# A nanobody against bacterial dihydrofolate reductase

Target sequence: MKISLIVAMSSNHTIGLGGQMPWHLSADLKRFKQITMGYPIIMGRLTFESIMRPLPGRTNIIVSRNPAYKAEGCIVVDSVETAVSRACQLADEAFVIGGAALYESTLPFADTLYITRINQVFDGDTFFPNFDCKNWAEVEREDVLDDAAVSFTYRFLKLQKTLR

Starting nanobody (VHH) sequence: QVQLVESGGGLVQAGGSLRLSCAASGFTVGLRPMAWYRQAPGKQRELVAAIYVLGEIDYADFVKGRFTISRGNAKNTVYLQMNSLSVEDTAVYYCATKDSTARGVTFDYWGQGTQVTVSS

Backbone model:
Amino acid sequence: MKISLIVAMSSNHTIGLGGQMPWHLSADLKRFKQITMGYPIIMGRLTFESIMRPLPGRTNIIVSRNPAYKAEGCIVVDSVETAVSRACQLADEAFVIGGAALYESTLPFADTLYITRINQVFDGDTFFPNFDCKNWAEVEREDVLDDAAVSFTYRFLKLQKTLR
Amino acid sequence: QVQLVESGGGLVQAGGSLRLSCAASGFTVGLRPMAWYRQAPGKQRELVAAIYVLGEIDYADFVKGRFTISRGNAKNTVYLQMNSLSVEDTAVYYCATKDSTARGVTFDYWGQGTQVTVSS
């Protein structure tokens, strides 16, 4: 079972401010859909509530410690361990899509990071956890310098955990 | 200070078209779920269309391909293109959004509405 994290972050590692991303980047949303389609996705409650509905074509697994939490069309579980176990029964890869607490819990055993790096500083209250770059190899990179829809440049990265 | 101001309503003959606009202030349209609801006299408000942060779109069954929701991020505006209108589409149309910090999956903020009247 392969565990992948997928995230967009600023140059100062911001992933959110006030419950939402501080930027709008349609190219990232398209890439997110392309990468995750057909696979289980694992998210926290606040992330699910910001998207307001299950994402089509993917099994939506929500981690919530509230035993009464329900979300129509989703699998609700009480731990990351249960979420991974349920995802393993469905596919050979699952994607953790946020938020920050879930990234922090899953990063130690993640196999792959899909990162969209926004090449600008953004103020935020929510950040991607620090990780040791020596443990990760960059295996794919695409720099985007000319997207007219935004005022910043960005890159798509795929990192794989090294054997050490 | 979230505000939603609808425009583009009016009187139109059956079979005609209208384009509704919802100008938003106090937040960025592309970063929140947005929806159009309508309320006919004597009926409850009902969802017409919604567009979510990740780009997914819902349409009510009665839309039957006649309406299209979209957003113009440069103008901070959400649109509802309504084609092939019938008398049953006569209603006040409301724009709505969700507070990004609110719990749950319901729309919390509403505009004042714009009247659409379809004559036979």

The target is a bacterial dihydrofolate reductase, the enzyme that reduces dihydrofolate to tetrahydrofolate. Its binding site for the nanobody takes Leu29, Phe32, Lys33, Arg45 and Phe48 through Ile51 from helices, and Gly18 through His24, Met52, Arg53, Leu55, Pro56 and Arg58 from loops.

None of these binders has been made or assayed, so all structures and binding effects are predictions. Each variant adds one mutation to the incumbent, the best binder so far, and is compared with it. Numbering runs sequentially along each chain and follows no antibody scheme.

## Gly104→Asn

The binder's Gly104 lies in CDR3. Its contacts are unknown, because the starting design cannot be placed reliably on the target.

With asparagine, predicted binding is weaker. The placement stays uncertain, so no contact explains the loss, and the starting design remains the incumbent.

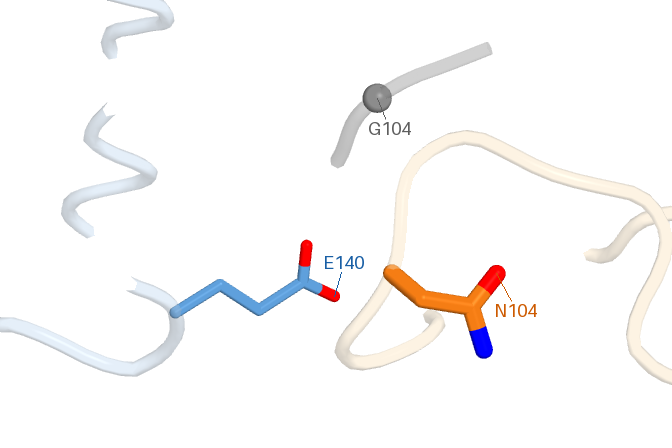
Gly104→Asn near target Glu140, with the old binder laid onto the new pose; close-ups show old side chains in gray, new ones in orange and target residues in blue. Throughout, dashed lines are the polar contacts of just the one model drawn; only those that persist from model to model count as bonds in the text.

## Arg103→Asn

Next door in CDR3, a shorter, neutral amide replaces the positively charged Arg103, whose partners are equally uncertain.

The mutation is computed to be unfavorable, and arginine stays. There is still no dependable model of the complex from which to infer a cause.

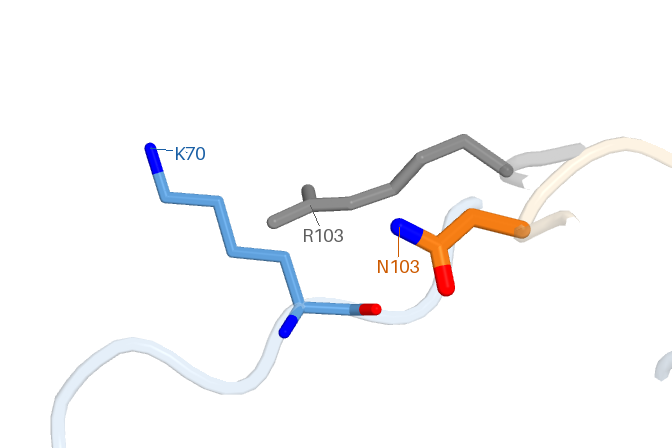
Arg103→Asn near target Lys70, with the old binder laid onto the new pose.

## Asp58→Glu

In CDR2, Asp58 has no contacts that can be assigned. Glutamate keeps its negative charge and adds one methylene group.

Predicted affinity rises sharply, and this variant becomes the incumbent. The complex now has a credible geometry, in which Glu58 forms a salt bridge with the target's Arg53. The extra reach probably brings the carboxylate close enough to pair with arginine and help anchor the binder.

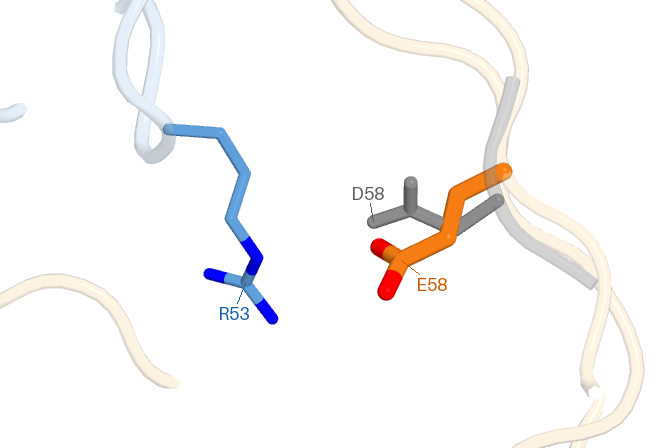
Asp58→Glu beside target Arg53.

## Arg32→Ser

Arg32, in CDR1, only grazes the target's Gln20. Serine replaces its long, charged side chain with a short one bearing a hydroxyl.

Predicted binding is much stronger, so Ser32 joins Glu58 in the incumbent. Serine hydrogen-bonds to Gln20, and the backbone of the binder's Leu31 gains a hydrogen bond to the same residue. A small side chain seems to let the loop settle against the target.

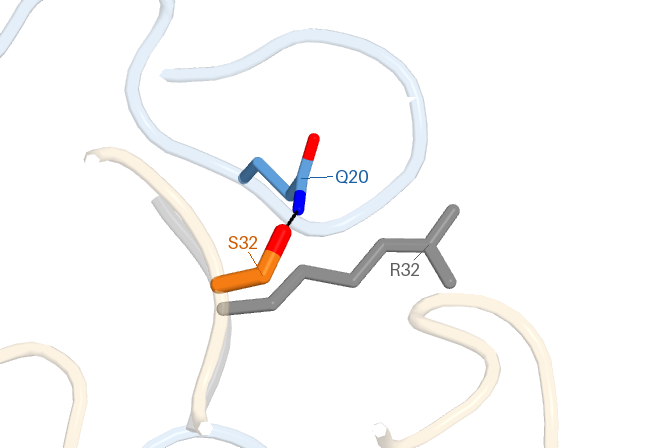
Arg32→Ser beside target Gln20.

## Ser32→Tyr

The binder's Ser32, hydrogen-bonded to target Gln20, now becomes tyrosine, which carries its hydroxyl on a large ring.

This is predicted to weaken binding greatly, and serine is retained. Tyr32 both hydrogen-bonds to Gln20 and lies against it, but Gln20 loses its bond to the binder's Leu31 backbone and its packing with binder Ser100. Like arginine, tyrosine is probably too large to let its neighbors fit around this glutamine.

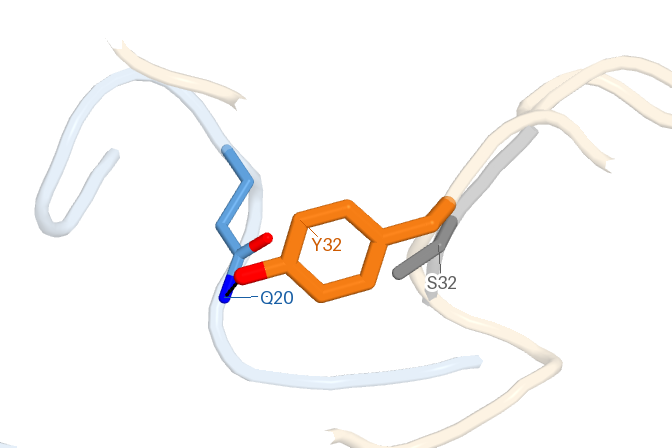
Ser32→Tyr beside target Gln20.

## Gly30→Leu

Gly30 of CDR1 makes a backbone hydrogen bond to the target's His24. Leucine adds a branched, nonpolar side chain.

The change is computed to be favorable and is carried forward with Ser32 and Glu58. Leu30 rests against His24, and the hydrogen bond is gone. Covering the histidine ring may be worth more than a polar bond for which water can compete.

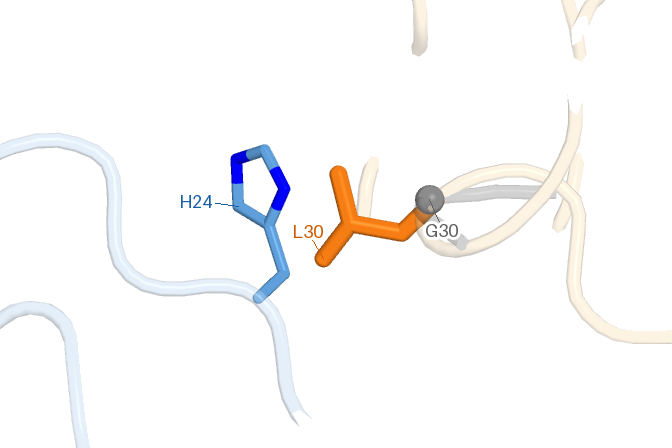
Gly30→Leu beside target His24.

## Leu31→Gly

The side chain of the binder's Leu31 lies along target Pro22, Trp23 and His24, while its backbone bonds to Gln20. Glycine removes that side chain.

Predicted affinity falls, so leucine stays. Gly31 preserves the hydrogen bond but none of the packing, which suggests that nonpolar contact with this target loop contributes in its own right.

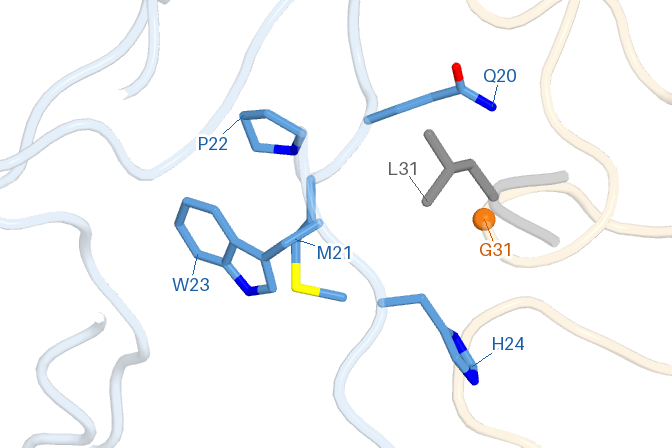
Leu31→Gly with the target loop from Gln20 to His24.

## Pro33→Gly

Pro33 in CDR1 sits against the target's Met52. The mutation exchanges the most constrained residue for the most flexible.

Predicted binding is far weaker, and proline is kept. Gly33 hardly reaches Met52. In CDR2, Tyr52 also loses its hydrogen bond to target Arg53, and Leu54 its contact with target Phe32. Proline probably supplies both a nonpolar surface and a stiffness that helps position the adjacent loop.

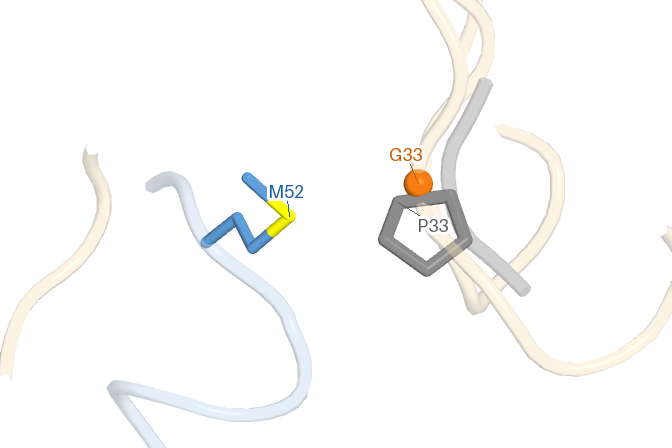
Pro33→Gly beside target Met52.

## Gly55→Val

Gly55 in CDR2 makes only glancing contact with the target's Leu29. Valine puts a hydrophobic side chain at this position.

The mutation is predicted to weaken binding and is dropped. Val55 does meet Leu29, but the binder's Val53 loses its contact with target Ile51. A β-branched residue may distort a turn that glycine accommodates easily, giving up a more useful contact than it gains.

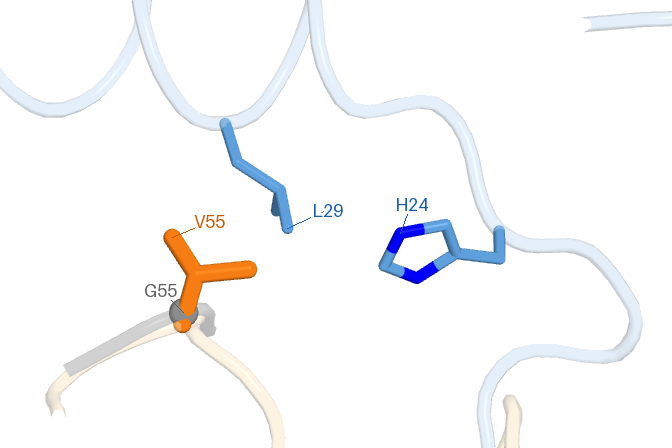
Gly55→Val with target His24 and Leu29.

## Val53→Trp

The binder's Val53, also in CDR2, nestles against target Ile51. Tryptophan offers a much broader nonpolar surface.

Predicted affinity falls steeply, leaving valine in place. Trp53 still touches Ile51 and also reaches the target's Gln20, Met21 and Ser50, so the contacts alone do not explain the loss. One possibility is that the indole crowds a space suited to a compact residue.

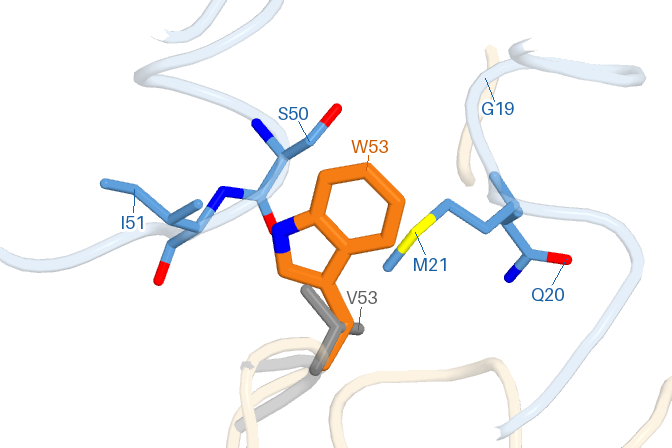
Val53→Trp among target Gly19, Gln20, Met21, Ser50 and Ile51.

## Arg103→Asp

In the incumbent, Arg103 of CDR3 leans on the target's Arg45, bringing like charges together. Aspartate reverses the charge on the binder's side.

Predicted binding is essentially unchanged, and the incumbent stands. Asp103 forms a salt bridge with Arg45 but also comes close to the target's negative Glu49. On a patch carrying both charges, the mutation appears to trade one repulsion for another.

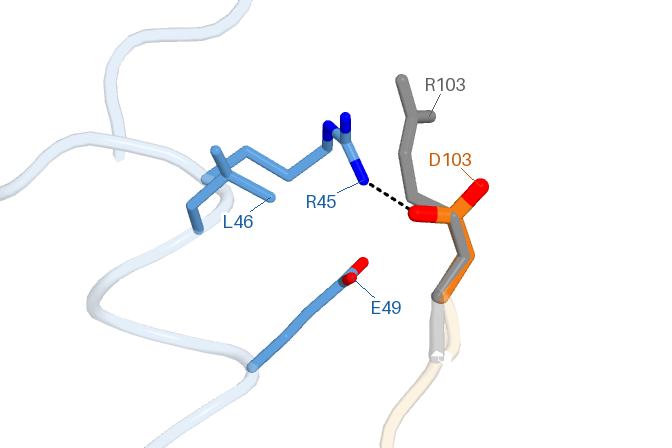
Arg103→Asp with target Arg45, Leu46 and Glu49.

## Val105→Thr

Val105 of CDR3 fits against the target's Phe48, Glu49 and Met52, and its backbone hydrogen-bonds to target Arg53. Threonine swaps one of its methyl groups for a hydroxyl.

The computed effect is about neutral, so valine stays. Thr105 makes the same contacts, suggesting that this position tolerates some polarity when the fit is preserved.

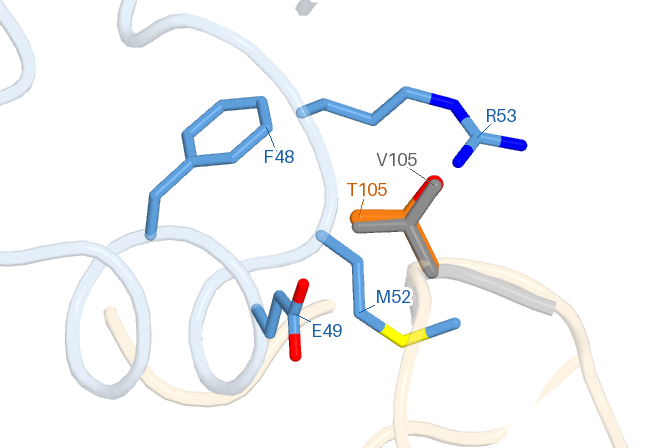
Val105→Thr with target Phe48, Glu49, Met52 and Arg53.

## Thr101→Arg

Thr101, in CDR3, just brushes the target's Gly18. Arginine adds length and a positive charge.

Predicted affinity holds about steady, and the mutation is not adopted. Arg101 makes fuller contact with Gly18 but forms no salt bridge. Any benefit may be offset by the cost of ordering a long, flexible side chain.

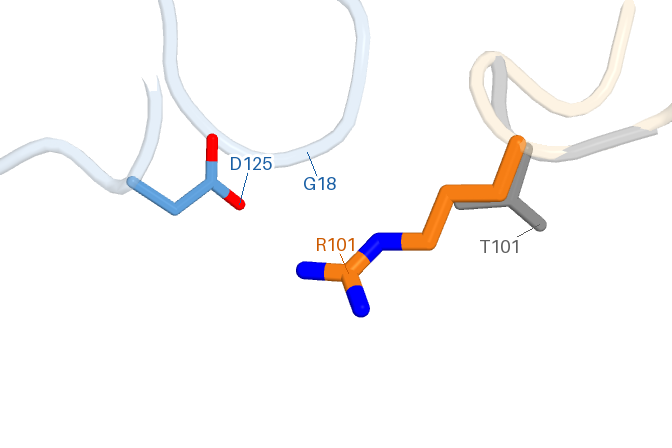
Thr101→Arg with target Gly18 and Asp125.

## Val105→Phe

Here an aromatic residue replaces the binder's Val105, which touches target Phe48, Glu49 and Met52 and bonds through its backbone to Arg53.

Phenylalanine is computed to be unfavorable, and the incumbent keeps valine. Phe105 has the same packing partners, but the bond to Arg53 disappears with nothing in its place. The rigid ring may push the backbone out of position.

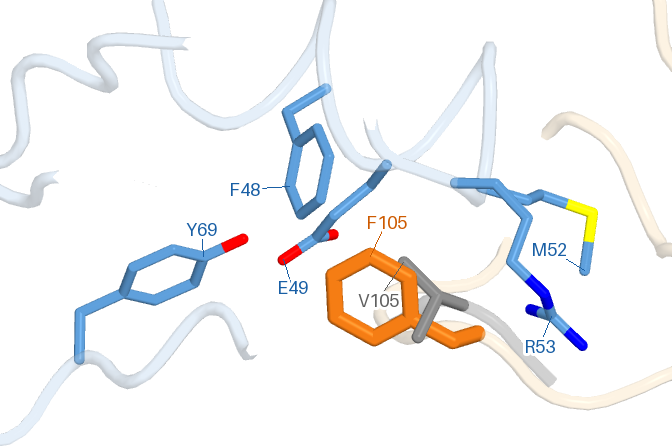
Val105→Phe with target Phe48, Glu49, Met52, Arg53 and Tyr69.

## Glu56→Gln

Glu56 of CDR2 lies against the target's Pro56 and forms a salt bridge with the target's Arg58. Glutamine has nearly the same shape without the charge.

Predicted binding weakens drastically, so glutamate is retained. The salt bridge is lost, Gln56 contacts target Leu55 instead, and the binder shifts. Its Leu31 leaves target Pro22 and Trp23, and its Leu54 leaves target Phe32. The charge pair likely holds much of the interface in register.

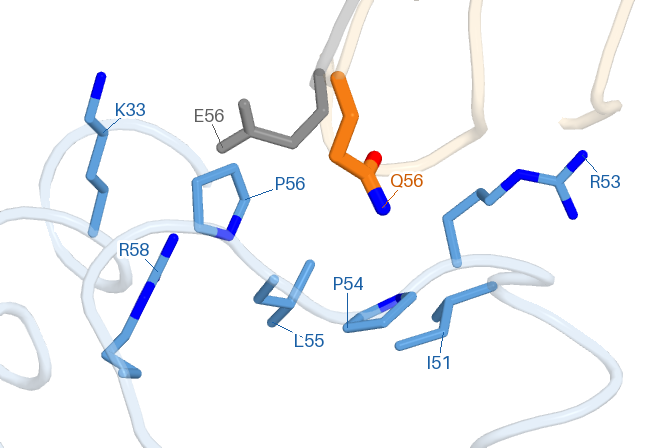
Glu56→Gln with target residues including Leu55, Pro56 and Arg58.

## Thr106→Trp

Thr106 in CDR3 has only marginal contact with the target's Met52. This variant puts tryptophan there.

The result is a large drop in predicted affinity, and threonine stays. Trp106 engages Met52 no better. Elsewhere, binder Thr101 gains contact with target Gly18, while binder Leu54 loses target Phe32. The local contacts offer no explanation, though the added bulk may disturb the fit of the loops indirectly.

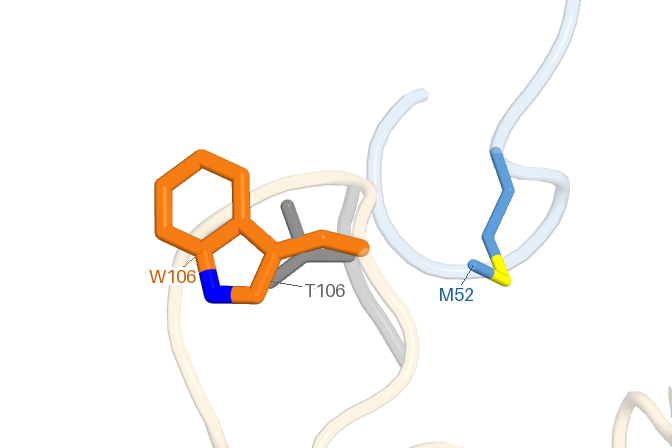
Thr106→Trp beside target Met52.

## Tyr52→Asp

The binder's Tyr52, in CDR2, presses against target Met52 and Arg53 and hydrogen-bonds to the latter. Aspartate replaces the ring with a short, acidic side chain.

This is computed to be highly unfavorable, and tyrosine is kept. Asp52 forms no salt bridge with Arg53 and only skims the target's Ile51 and Leu55. The binder moves, and its Leu31 loses target Pro22. A complementary charge apparently cannot substitute for the ring's reach and surface.

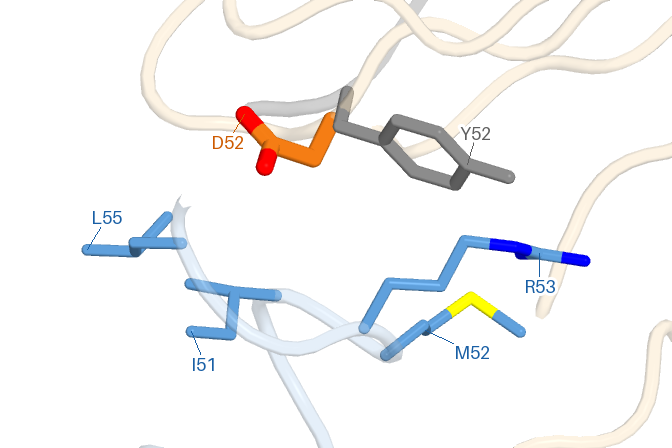
Tyr52→Asp with target Ile51, Met52, Arg53 and Leu55.

## Val105→Arg

A long, positive side chain now replaces the binder's Val105, which sits on target Phe48, Glu49 and Met52 with its backbone bonded to Arg53.

Predicted binding stays about the same, and the incumbent is unchanged. Arg105 keeps the packing, loses the bond to Arg53 and brings a like charge near it. Unlike phenylalanine, however, it adds a hydrogen bond to the backbone of target Met52, which may compensate.

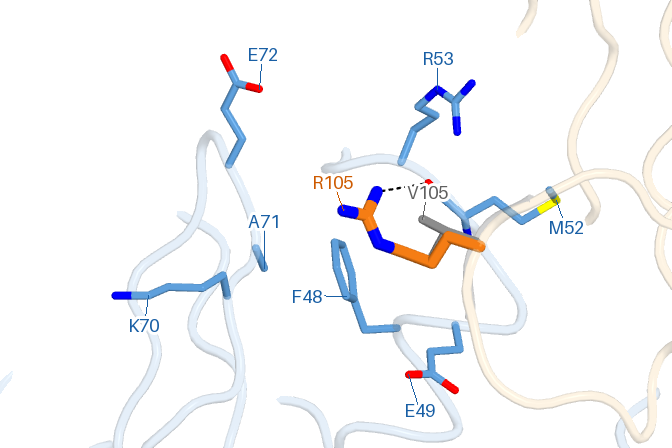
Val105→Arg with target residues including Phe48, Glu49, Met52 and Arg53.

## The final design

The best design of the series carries Gly30→Leu, Arg32→Ser and Asp58→Glu. Its predicted binding is far stronger than that of the start, and its interface is modelled with confidence.

Final sequence: QVQLVESGGGLVQAGGSLRLSCAASGFTVLLSPMAWYRQAPGKQRELVAAIYVLGEIEYADFVKGRFTISRGNAKNTVYLQMNSLSVEDTAVYYCATKDSTARGVTFDYWGQGTQVTVSS

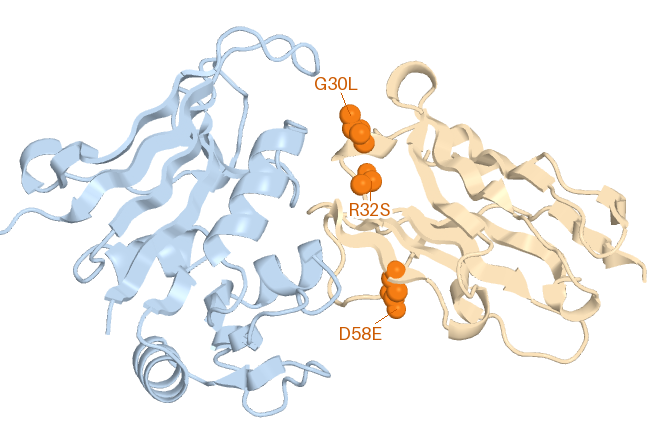
The whole final complex, with the target in pale blue, the binder in pale orange and the side chains that differ from the start as orange spheres.

## What this target wants from a binder

In CDR2, the predictions favor acidic side chains that reach the target's arginines: binder Glu56 for target Arg58, and binder Glu58 for target Arg53. Charge appears to matter at position 56 and length at 58. Alongside them, the binder's aromatic Tyr52 covers target Met52 and Arg53, its compact Val53 meets Ile51, and its Leu54 contacts Phe32, Ile51 and Leu55. Glycine is preferred to valine at binder position 55.

In CDR1, they favor leucines at 30 and 31 against the target's Pro22 to His24 stretch, a small hydrogen-bonding residue at 32 for target Gln20, and proline at 33 against target Met52. CDR3 is more tolerant in places: Arg101, Asp103, and Thr105 or Arg105 each leave predicted affinity about level.

The predictions argue against large aromatic residues at binder positions 32, 53, 105 and 106, against stripping the side chains from 31 and 33, and against losing the ring at 52 or the charge at 56. An added contact is no guarantee of stronger predicted binding, so each should be weighed against what it displaces elsewhere in the interface.